Antibody Fv design against an Aureobasidium thioesterase domain-containing protein

A loop glutamate, flanked by a serine and a second glutamate, is the most distinctive residue of this site on the Aureobasidium thioesterase domain-containing protein. Both chains of the starting antibody Fv reach it. All structures and binding effects described here are model predictions, not experimental results.

Target sequence: MPNPKDIPNPYEHPVYKDWAKKSPEERVKGLVEAHGTASEEPRFSDLLYHSTETSLPVQLLSVTQSSPTTASCTFTFKIPAYYTNGWSNMHGAAQTLIYDNLTTLALAPISKPGFWMLGGVSRVLDVKYLRPASVGEKVTVECEVVHVGRVQASLRGVMKDSKGRVLSTCEHDKTNIDPEVAKL

Starting Fv: VH: EVQLVESGGGLVQPGGSLRLSCAASGFDISDYKMHWVRQAPGQGLEWVAYIYLKRGSTSYADSVKGRFTISADTSKNTAYLQMNSLRAEDTAVYYCARMKISLDIFTFEIPQAYWGQGTLVTVSS VL: DIQMTQSPSSLSASVGDRVTITCRASQSSSSGVAWYQQKPGKAPKLLIYSNSYLQSGVPSRFSGSRSGTDFTLTISSLQPEDFATYYCQQFNRGSRQYTFGQGTKVEIK

Co-folded model of the target and the binder:
């Protein structure tokens, strides 16, 4: 739940300034940048969004919105050692964290106050691990809004290596948590 | 309204000690990162320390590590800076501040900086 | 630890001039940069946070930007009330330390 200590209306958060006027790409890029400059305390998603001495953050490659309710976006990053298991492959839980974050960003193009602007909360994250994701490999994550309604959204993700081989897939179901917009 | 009031500054000999206080009102210090920042006469700003009670974390500038201790008393809504083994180069105005300089989209807290009026510490023989 | 090298140390400019102040971080791990204005005898005032977000009540002639490890504060048309010293500030998550640049004194001709 949003904390209203300093922002009683979550739609007035500075990250959403001029939201209706922003392009799909500007919205997704702005959220990636906000995550990259977020929190003055460590967070478990930090390596996804933050530059470190040894890694670069996720980069947005493209955003496409094909209708008011359908959108996709593609990201890329190089698999950092910090996310790996004991076999130098990306940990399955790290992949789940990546899908949780990146598929949610695909909602930004279709969002407005009261409708998925805050990203919702997850009900299901279903990840299938098909090939090893090796340390140092550059991967893409293709994210898609499959269906959105007022309450529920279905998102999909696919992670591929530099040769286009599918490393894993994700189905992500979410519930909208946006507060109701006051009429006047 | 947020207010921060520093006290405890004064004249002290090298090697001596002082404790600075920062009385906060208008917010609960347990929810925010509280800082000390100092400024020597005619010089720039130097960050000294922070305490963040919500996360149970503290941090110190290298120039004061081992000599200064930051603490807080939530029942008095007051932060403290215990300064030991003081040196002439510690002479400065000491500001207490509540600072947040990055957006945090997880908490909807707007970045802000609130400062006290400062308290002068003079370390001299 | 991240050092913030601020330039220039001082400058003189006329009312109406465009003024640019730069901070360079020694490493790319900064979590974002804030800019402060300080007038003599006063506590600093936050102008810009997270590289480019303008604090409430700060005139729109102030702007901030980032290019790699270079962070810039721009005053598009200098006003008489902009005489002050300006500081950048960053936070390093690894060391949990905040670092100010050494300051830039802006003098009005």

Numbering runs sequentially along each chain. Binder residues are marked heavy or light, and all others belong to the target. The central glutamate is Glu40, in a loop running from Thr37 to Arg43. Heavy CDR3 also reaches a largely nonpolar patch formed by Ile7, Pro10, His13, Pro14, Val15 and His35. Each variant is made from, and compared with, the best design so far, called the parent.

Heavy Lys33Arg + light Phe91Tyr is predicted to bind more tightly than the starting design. Heavy Arg33 keeps the lysine's salt bridge to Glu41 and hydrogen bond to the Glu40 backbone, but rests against Glu40 instead of Glu41. Light Tyr91 lies against Glu40 as the phenylalanine did, and heavy Lys100 gains a salt bridge to that residue. Better pairing of the acidic loop with positive charge may explain the gain, though neither change is tested alone. This variant becomes the parent.

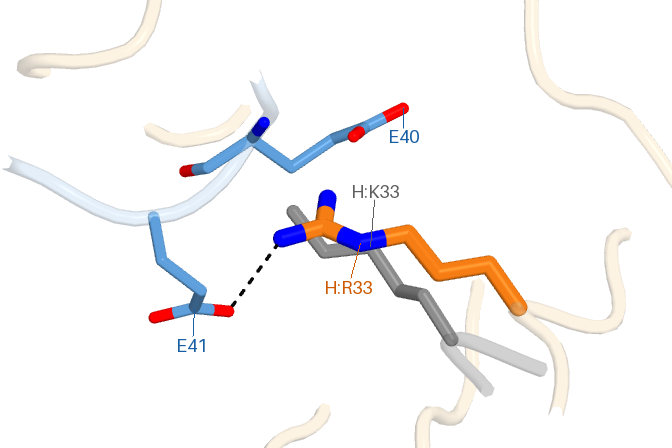
Heavy Lys33Arg beside Glu40 and Glu41, with the old side chain in gray, the new one in orange and target residues in blue. Throughout, dashed lines are the polar contacts of just the one model drawn; the text follows the consensus of the predictions, so the two can differ.

Heavy Gly26Ile + heavy Arg55His + heavy Ile110Phe + light Ser50Asn scores far below the parent. There, heavy Ile110 sits against Pro14, light Ser50 meets Thr37, heavy Arg55 grazes Glu41 and heavy Gly26 has no lasting contact. The variant cannot be placed reliably on the target, so crowding by the larger side chains is only a guess.

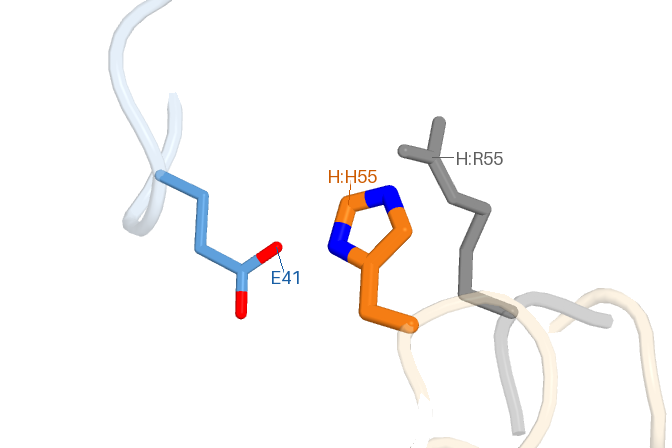
Heavy Arg55His shown with Glu41.

Heavy Lys54Glu + heavy Leu103Ile leaves predicted affinity about level. Heavy position 54 stays off the target with either charge. Heavy Leu103 contacts His13 and Pro14 and hydrogen bonds to Thr37 through its backbone. The isoleucine instead contacts His13, Val15 and Ala34, with a backbone bond to Ser39. This looks like an even trade between similar hydrophobic residues, and the parent stays.

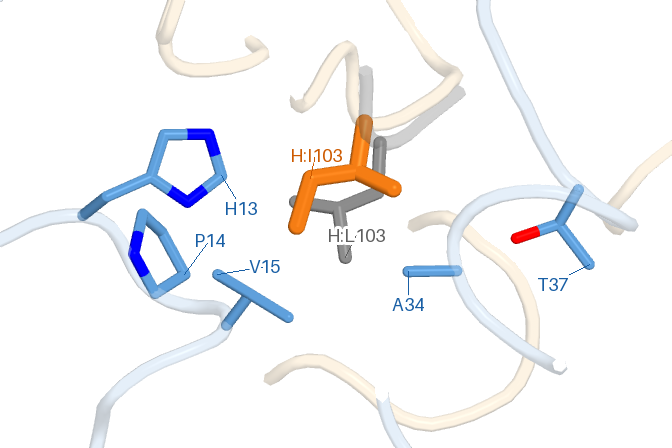
Heavy Leu103Ile with His13, Pro14, Val15, Ala34 and Thr37.

For heavy Phe106Glu + heavy Phe108Leu, the predicted effect is positive. Heavy position 106 gives up its contact with His35 for a salt bridge to Arg43 and a hydrogen bond to Ser45, so a carboxylate seems to suit this basic, polar spot. Heavy Leu108 keeps Ile7, exchanges Pro10 for His13 and adds a backbone hydrogen bond to His13, while heavy Asp104 loses its own. Either change could be responsible, and both are carried forward.

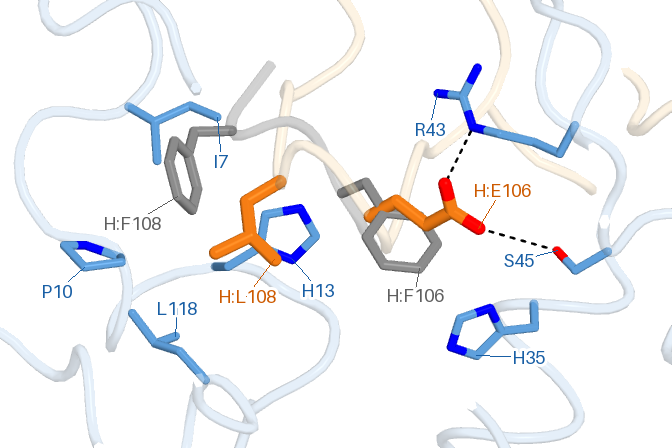
Heavy Phe106Glu and Phe108Leu with Ile7, Pro10, His13, His35, Arg43, Ser45 and Leu118.

Heavy Asp28Thr + light Ser29Ile + light Ser30Tyr + light Ser31Thr is expected to help. Heavy position 28 and light position 29 have no stable contact before or after. Light Tyr30, however, lies against Ser51 and hydrogen bonds to its backbone, and its own backbone pairs with that of Ala38. The serine made none of these contacts. Light Thr31 firms up a marginal contact with Ala38, and heavy Lys100 gains a hydrogen bond to Ser39. The longer reach of light CDR1 is a plausible source of the gain, and this variant is the new parent.

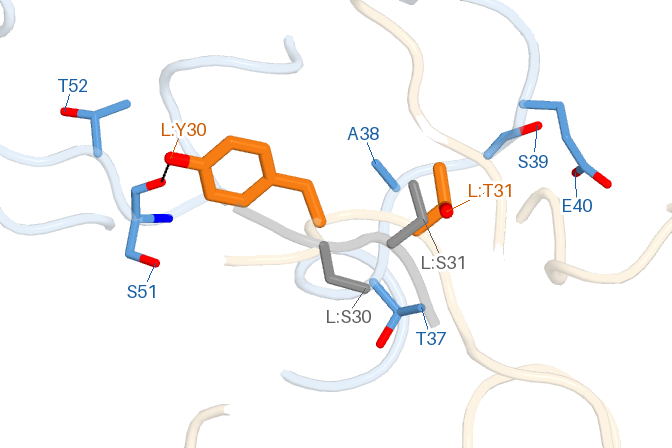
Light Ser30Tyr and Ser31Thr with the Thr37 to Glu40 stretch, Ser51 and Thr52.

With heavy Phe27Asp + heavy Ser102Tyr + heavy Glu109Lys + light Tyr30Ser, predicted affinity is lower. Light Ser30 touches His50 but loses the tyrosine's bonds to Ala38 and Ser51. Heavy Tyr102 lies against Ser39 and Glu40 without the serine's backbone bond to Glu40. Heavy Lys109 removes a like-charge pairing with Asp6 but forms no salt bridge, while heavy Asp27 bonds to Asn3 and brings a new negative charge near Asp6. The result fits a useful role for light Tyr30 without isolating it.

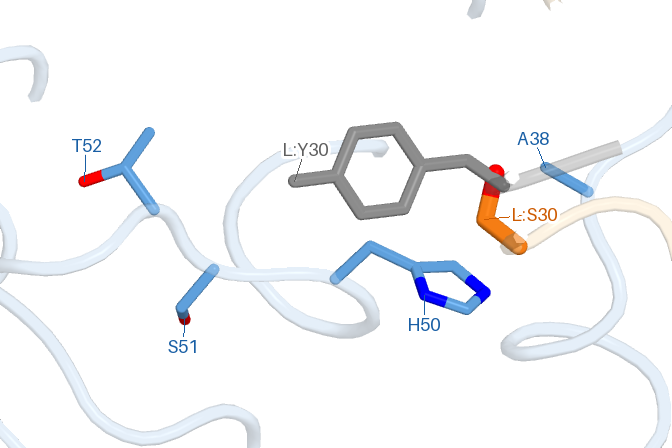
Light Tyr30Ser with Ala38, His50, Ser51 and Thr52.

Heavy Lys100Leu + heavy Leu108Ile has a strongly negative predicted effect. Leucine can supply neither the salt bridge to Glu40 nor the side-chain hydrogen bond to Ser39 that heavy Lys100 makes. Branching closer to the backbone may also disturb the fit of heavy position 108 against Ile7 and His13. The lost charge is the more obvious suspect, but the variant has no trustworthy modelled placement to support this.

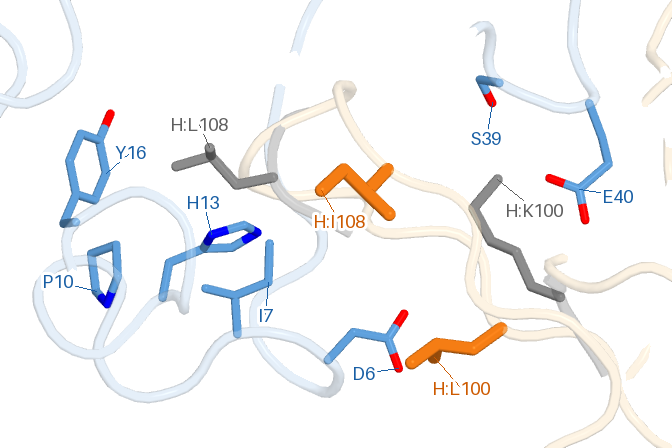
Heavy Lys100Leu and Leu108Ile overlaid on the parent's pose, with Asp6, Ile7, Pro10, His13, Tyr16, Ser39 and Glu40.

Heavy Thr107Pro + heavy Ile110Val is predicted to bind more weakly. Heavy position 107 is peripheral with either residue, and heavy Val110 keeps His13 and Pro14 while adding Ile7. The losses appear at heavy Leu108, which gives up Ile7 and its backbone bond to His13, although other loop residues gain contacts. Proline restricts the backbone and may shift its neighbor.

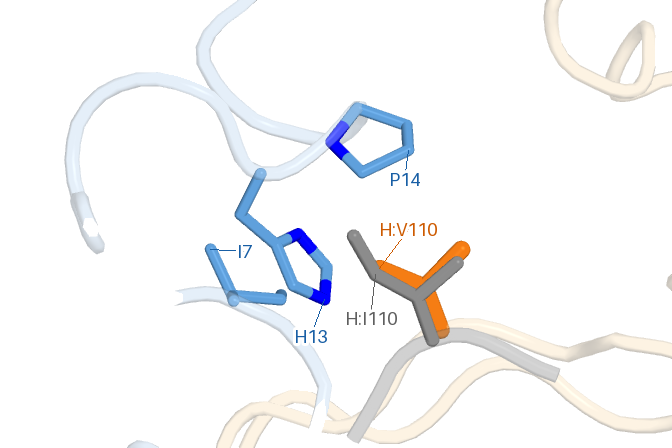
Heavy Ile110Val with Ile7, His13 and Pro14.

Heavy Asp31Tyr + heavy Thr107Val + light Tyr53Ile + light Tyr98His is expected to hurt. Heavy Tyr31 finds new contacts with Met1 and Pro2, and heavy Val107 remains marginal. Light Ile53 only brushes Pro14, which the tyrosine lay against, and light His98 loses contact with Glu40. Heavy Lys100 also loses its bonds to Ser39 and Glu40. Contact with the probably mobile N-terminus seems a poor exchange for these.

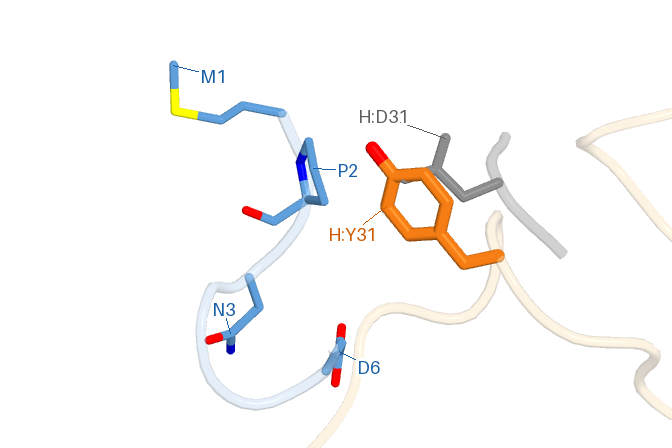
Heavy Asp31Tyr with Met1, Pro2, Asn3 and Asp6.

Light Arg93Leu + light Tyr98Trp scores below the parent. Light Arg93 forms a salt bridge with Asp46 and hydrogen bonds to the backbone of Ser39 and Glu41. Leucine rests against Glu41 and Pro42, but its side chain can make none of those bonds. Since light Trp98 preserves the contact with Glu40, removing the arginine is the likelier cause.

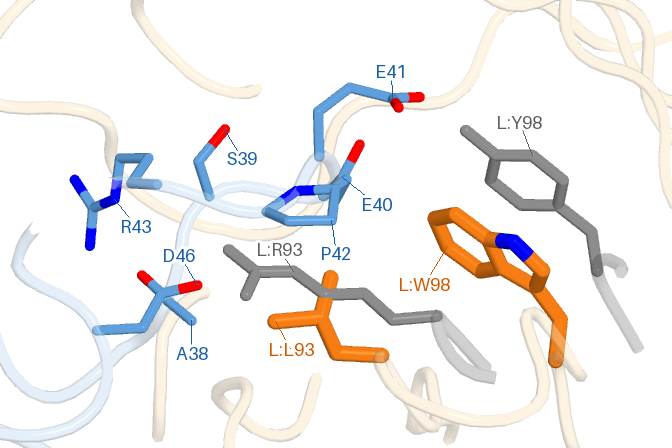
Light Arg93Leu and Tyr98Trp with the Ala38 to Arg43 stretch and Asp46.

For heavy Arg33Lys + heavy Leu103Gly + heavy Ile105Val + light Asn51Ser, the predicted effect is negative. Heavy Gly103 has no side chain to lay against His13, and heavy Val105 keeps Ala34 and His35 but no longer reaches Val15. Light Ser51 drops a faint contact with Thr37. Heavy Lys33 pairs with both glutamates, while heavy Lys100 loses Ser39 and Glu40. Thinner hydrophobic coverage and the rearranged charges may both contribute.

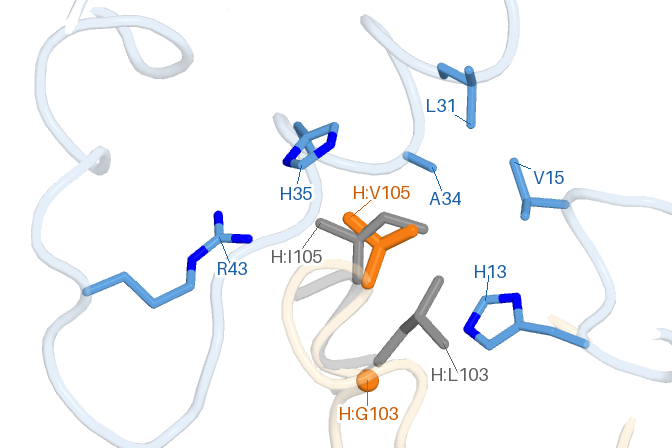
Heavy Leu103Gly and Ile105Val with His13, Val15, Leu31, Ala34, His35 and Arg43.

Heavy Ser102Gly + heavy Leu103Met + heavy Asp104Thr + light Tyr98Leu is predicted to bind much more weakly. Heavy Met103 retains His13, and heavy Gly102 keeps the backbone bond to Glu40 but loses contact with Ser39. Heavy Thr104 gives up the aspartate's hydrogen bond to Ser39 and salt bridge to Arg43, and light Leu98 falls away from Glu40. The large drop may reflect loosening the central loop from several sides at once.

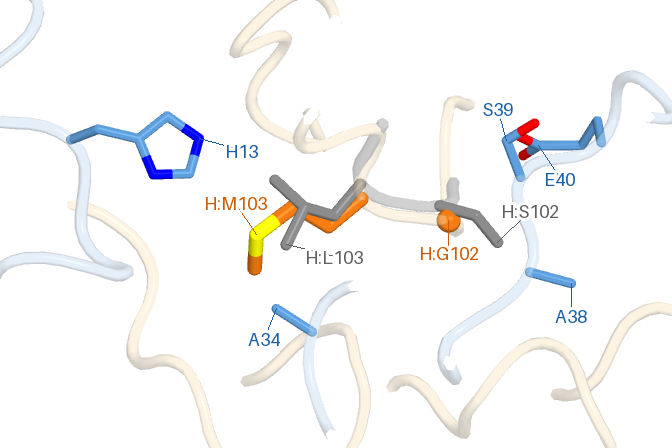
Heavy Ser102Gly and Leu103Met with His13, Ala34, Ala38, Ser39 and Glu40.

With light Tyr53His + light Tyr91Thr, predicted affinity is far lower. Light position 53 loses Pro14 and light position 91 loses Glu40, suggesting that the smaller side chains cannot span these gaps. Heavy Arg33 gains a salt bridge to Glu40, but heavy Arg55 loses one to Glu41. Light position 91 also lies near the junction of the chains, so losing its ring could alter how they sit together.

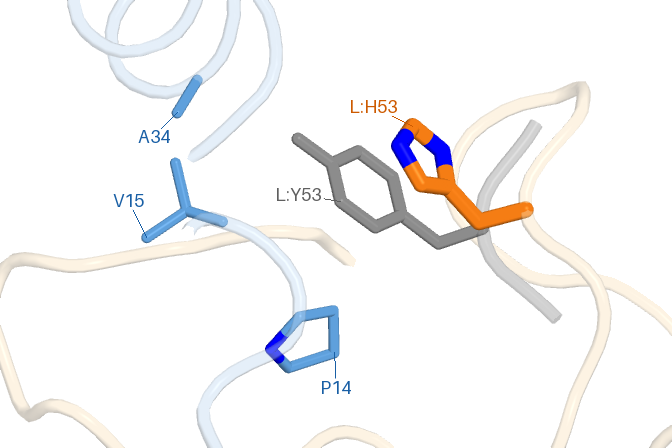
Light Tyr53His with Pro14, Val15 and Ala34.

Heavy Tyr52Arg + heavy Lys54Ser makes no clear difference to predicted binding. Heavy Arg52 replaces the ring's contact with Glu41 by a salt bridge, and heavy position 54 again stays off the target. Glu41 already pairs with heavy Arg33 and Arg55 in the parent, so another positive charge may add little. The parent is retained.

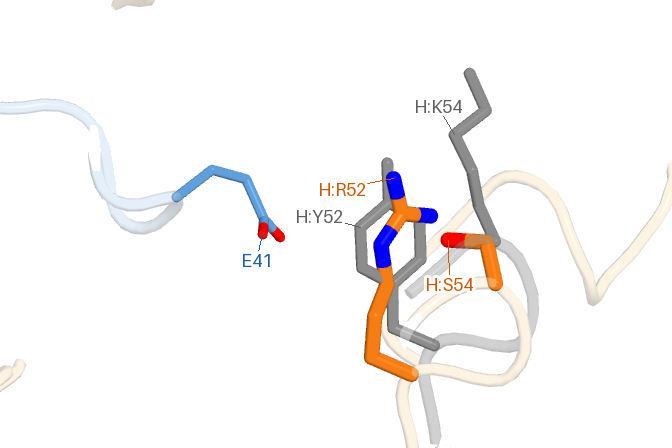
Heavy Tyr52Arg and Lys54Ser shown with Glu41.

The best design overall carries heavy Asp28Thr + Lys33Arg + Phe106Glu + Phe108Leu and light Ser29Ile + Ser30Tyr + Ser31Thr + Phe91Tyr. It is predicted to bind far more tightly than the starting Fv, with moderate confidence in the modelled interface.

Final Fv: VH: EVQLVESGGGLVQPGGSLRLSCAASGFTISDYRMHWVRQAPGQGLEWVAYIYLKRGSTSYADSVKGRFTISADTSKNTAYLQMNSLRAEDTAVYYCARMKISLDIETLEIPQAYWGQGTLVTVSS VL: DIQMTQSPSSLSASVGDRVTITCRASQSIYTGVAWYQQKPGKAPKLLIYSNSYLQSGVPSRFSGSRSGTDFTLTISSLQPEDFATYYCQQYNRGSRQYTFGQGTKVEIK

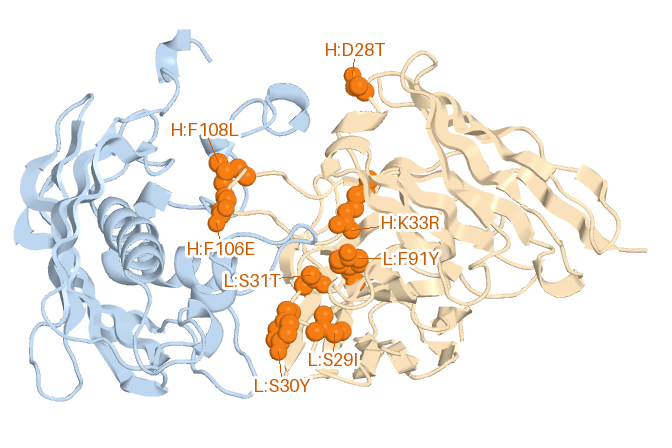
The whole final complex, with the target in pale blue, the binder in pale orange and side chains that differ from the start as orange spheres.

The predictions favor a binder that surrounds the Ser39 to Glu41 stretch. That means positive side chains at heavy 33, heavy 100 and light 93, the last also reaching Asp46, and large aromatic rings at light 91 and 98 against Glu40. Beside them, Arg43 and Ser45 suit acidic residues at heavy 104 and 106. The nonpolar patch favors leucine or isoleucine at heavy 103, isoleucine at heavy 105 and 110, leucine at heavy 108 and tyrosine at light 53. Light Tyr30 and Thr31 extend the interface to Ala38 and Ser51.

Because the changes come in groups, these preferences are inferences. Heavy 52 and 54 appear tolerant, and the like charges of heavy Glu109 near Asp6 and heavy Arg55 near Arg43 remain unresolved. The predictions argue against replacing heavy Lys100, heavy Asp104 or light Arg93 with neutral residues, shrinking the contacting tyrosines, stripping side chains from heavy CDR3, or trading the grip on the central loop for contacts at the target's N-terminus.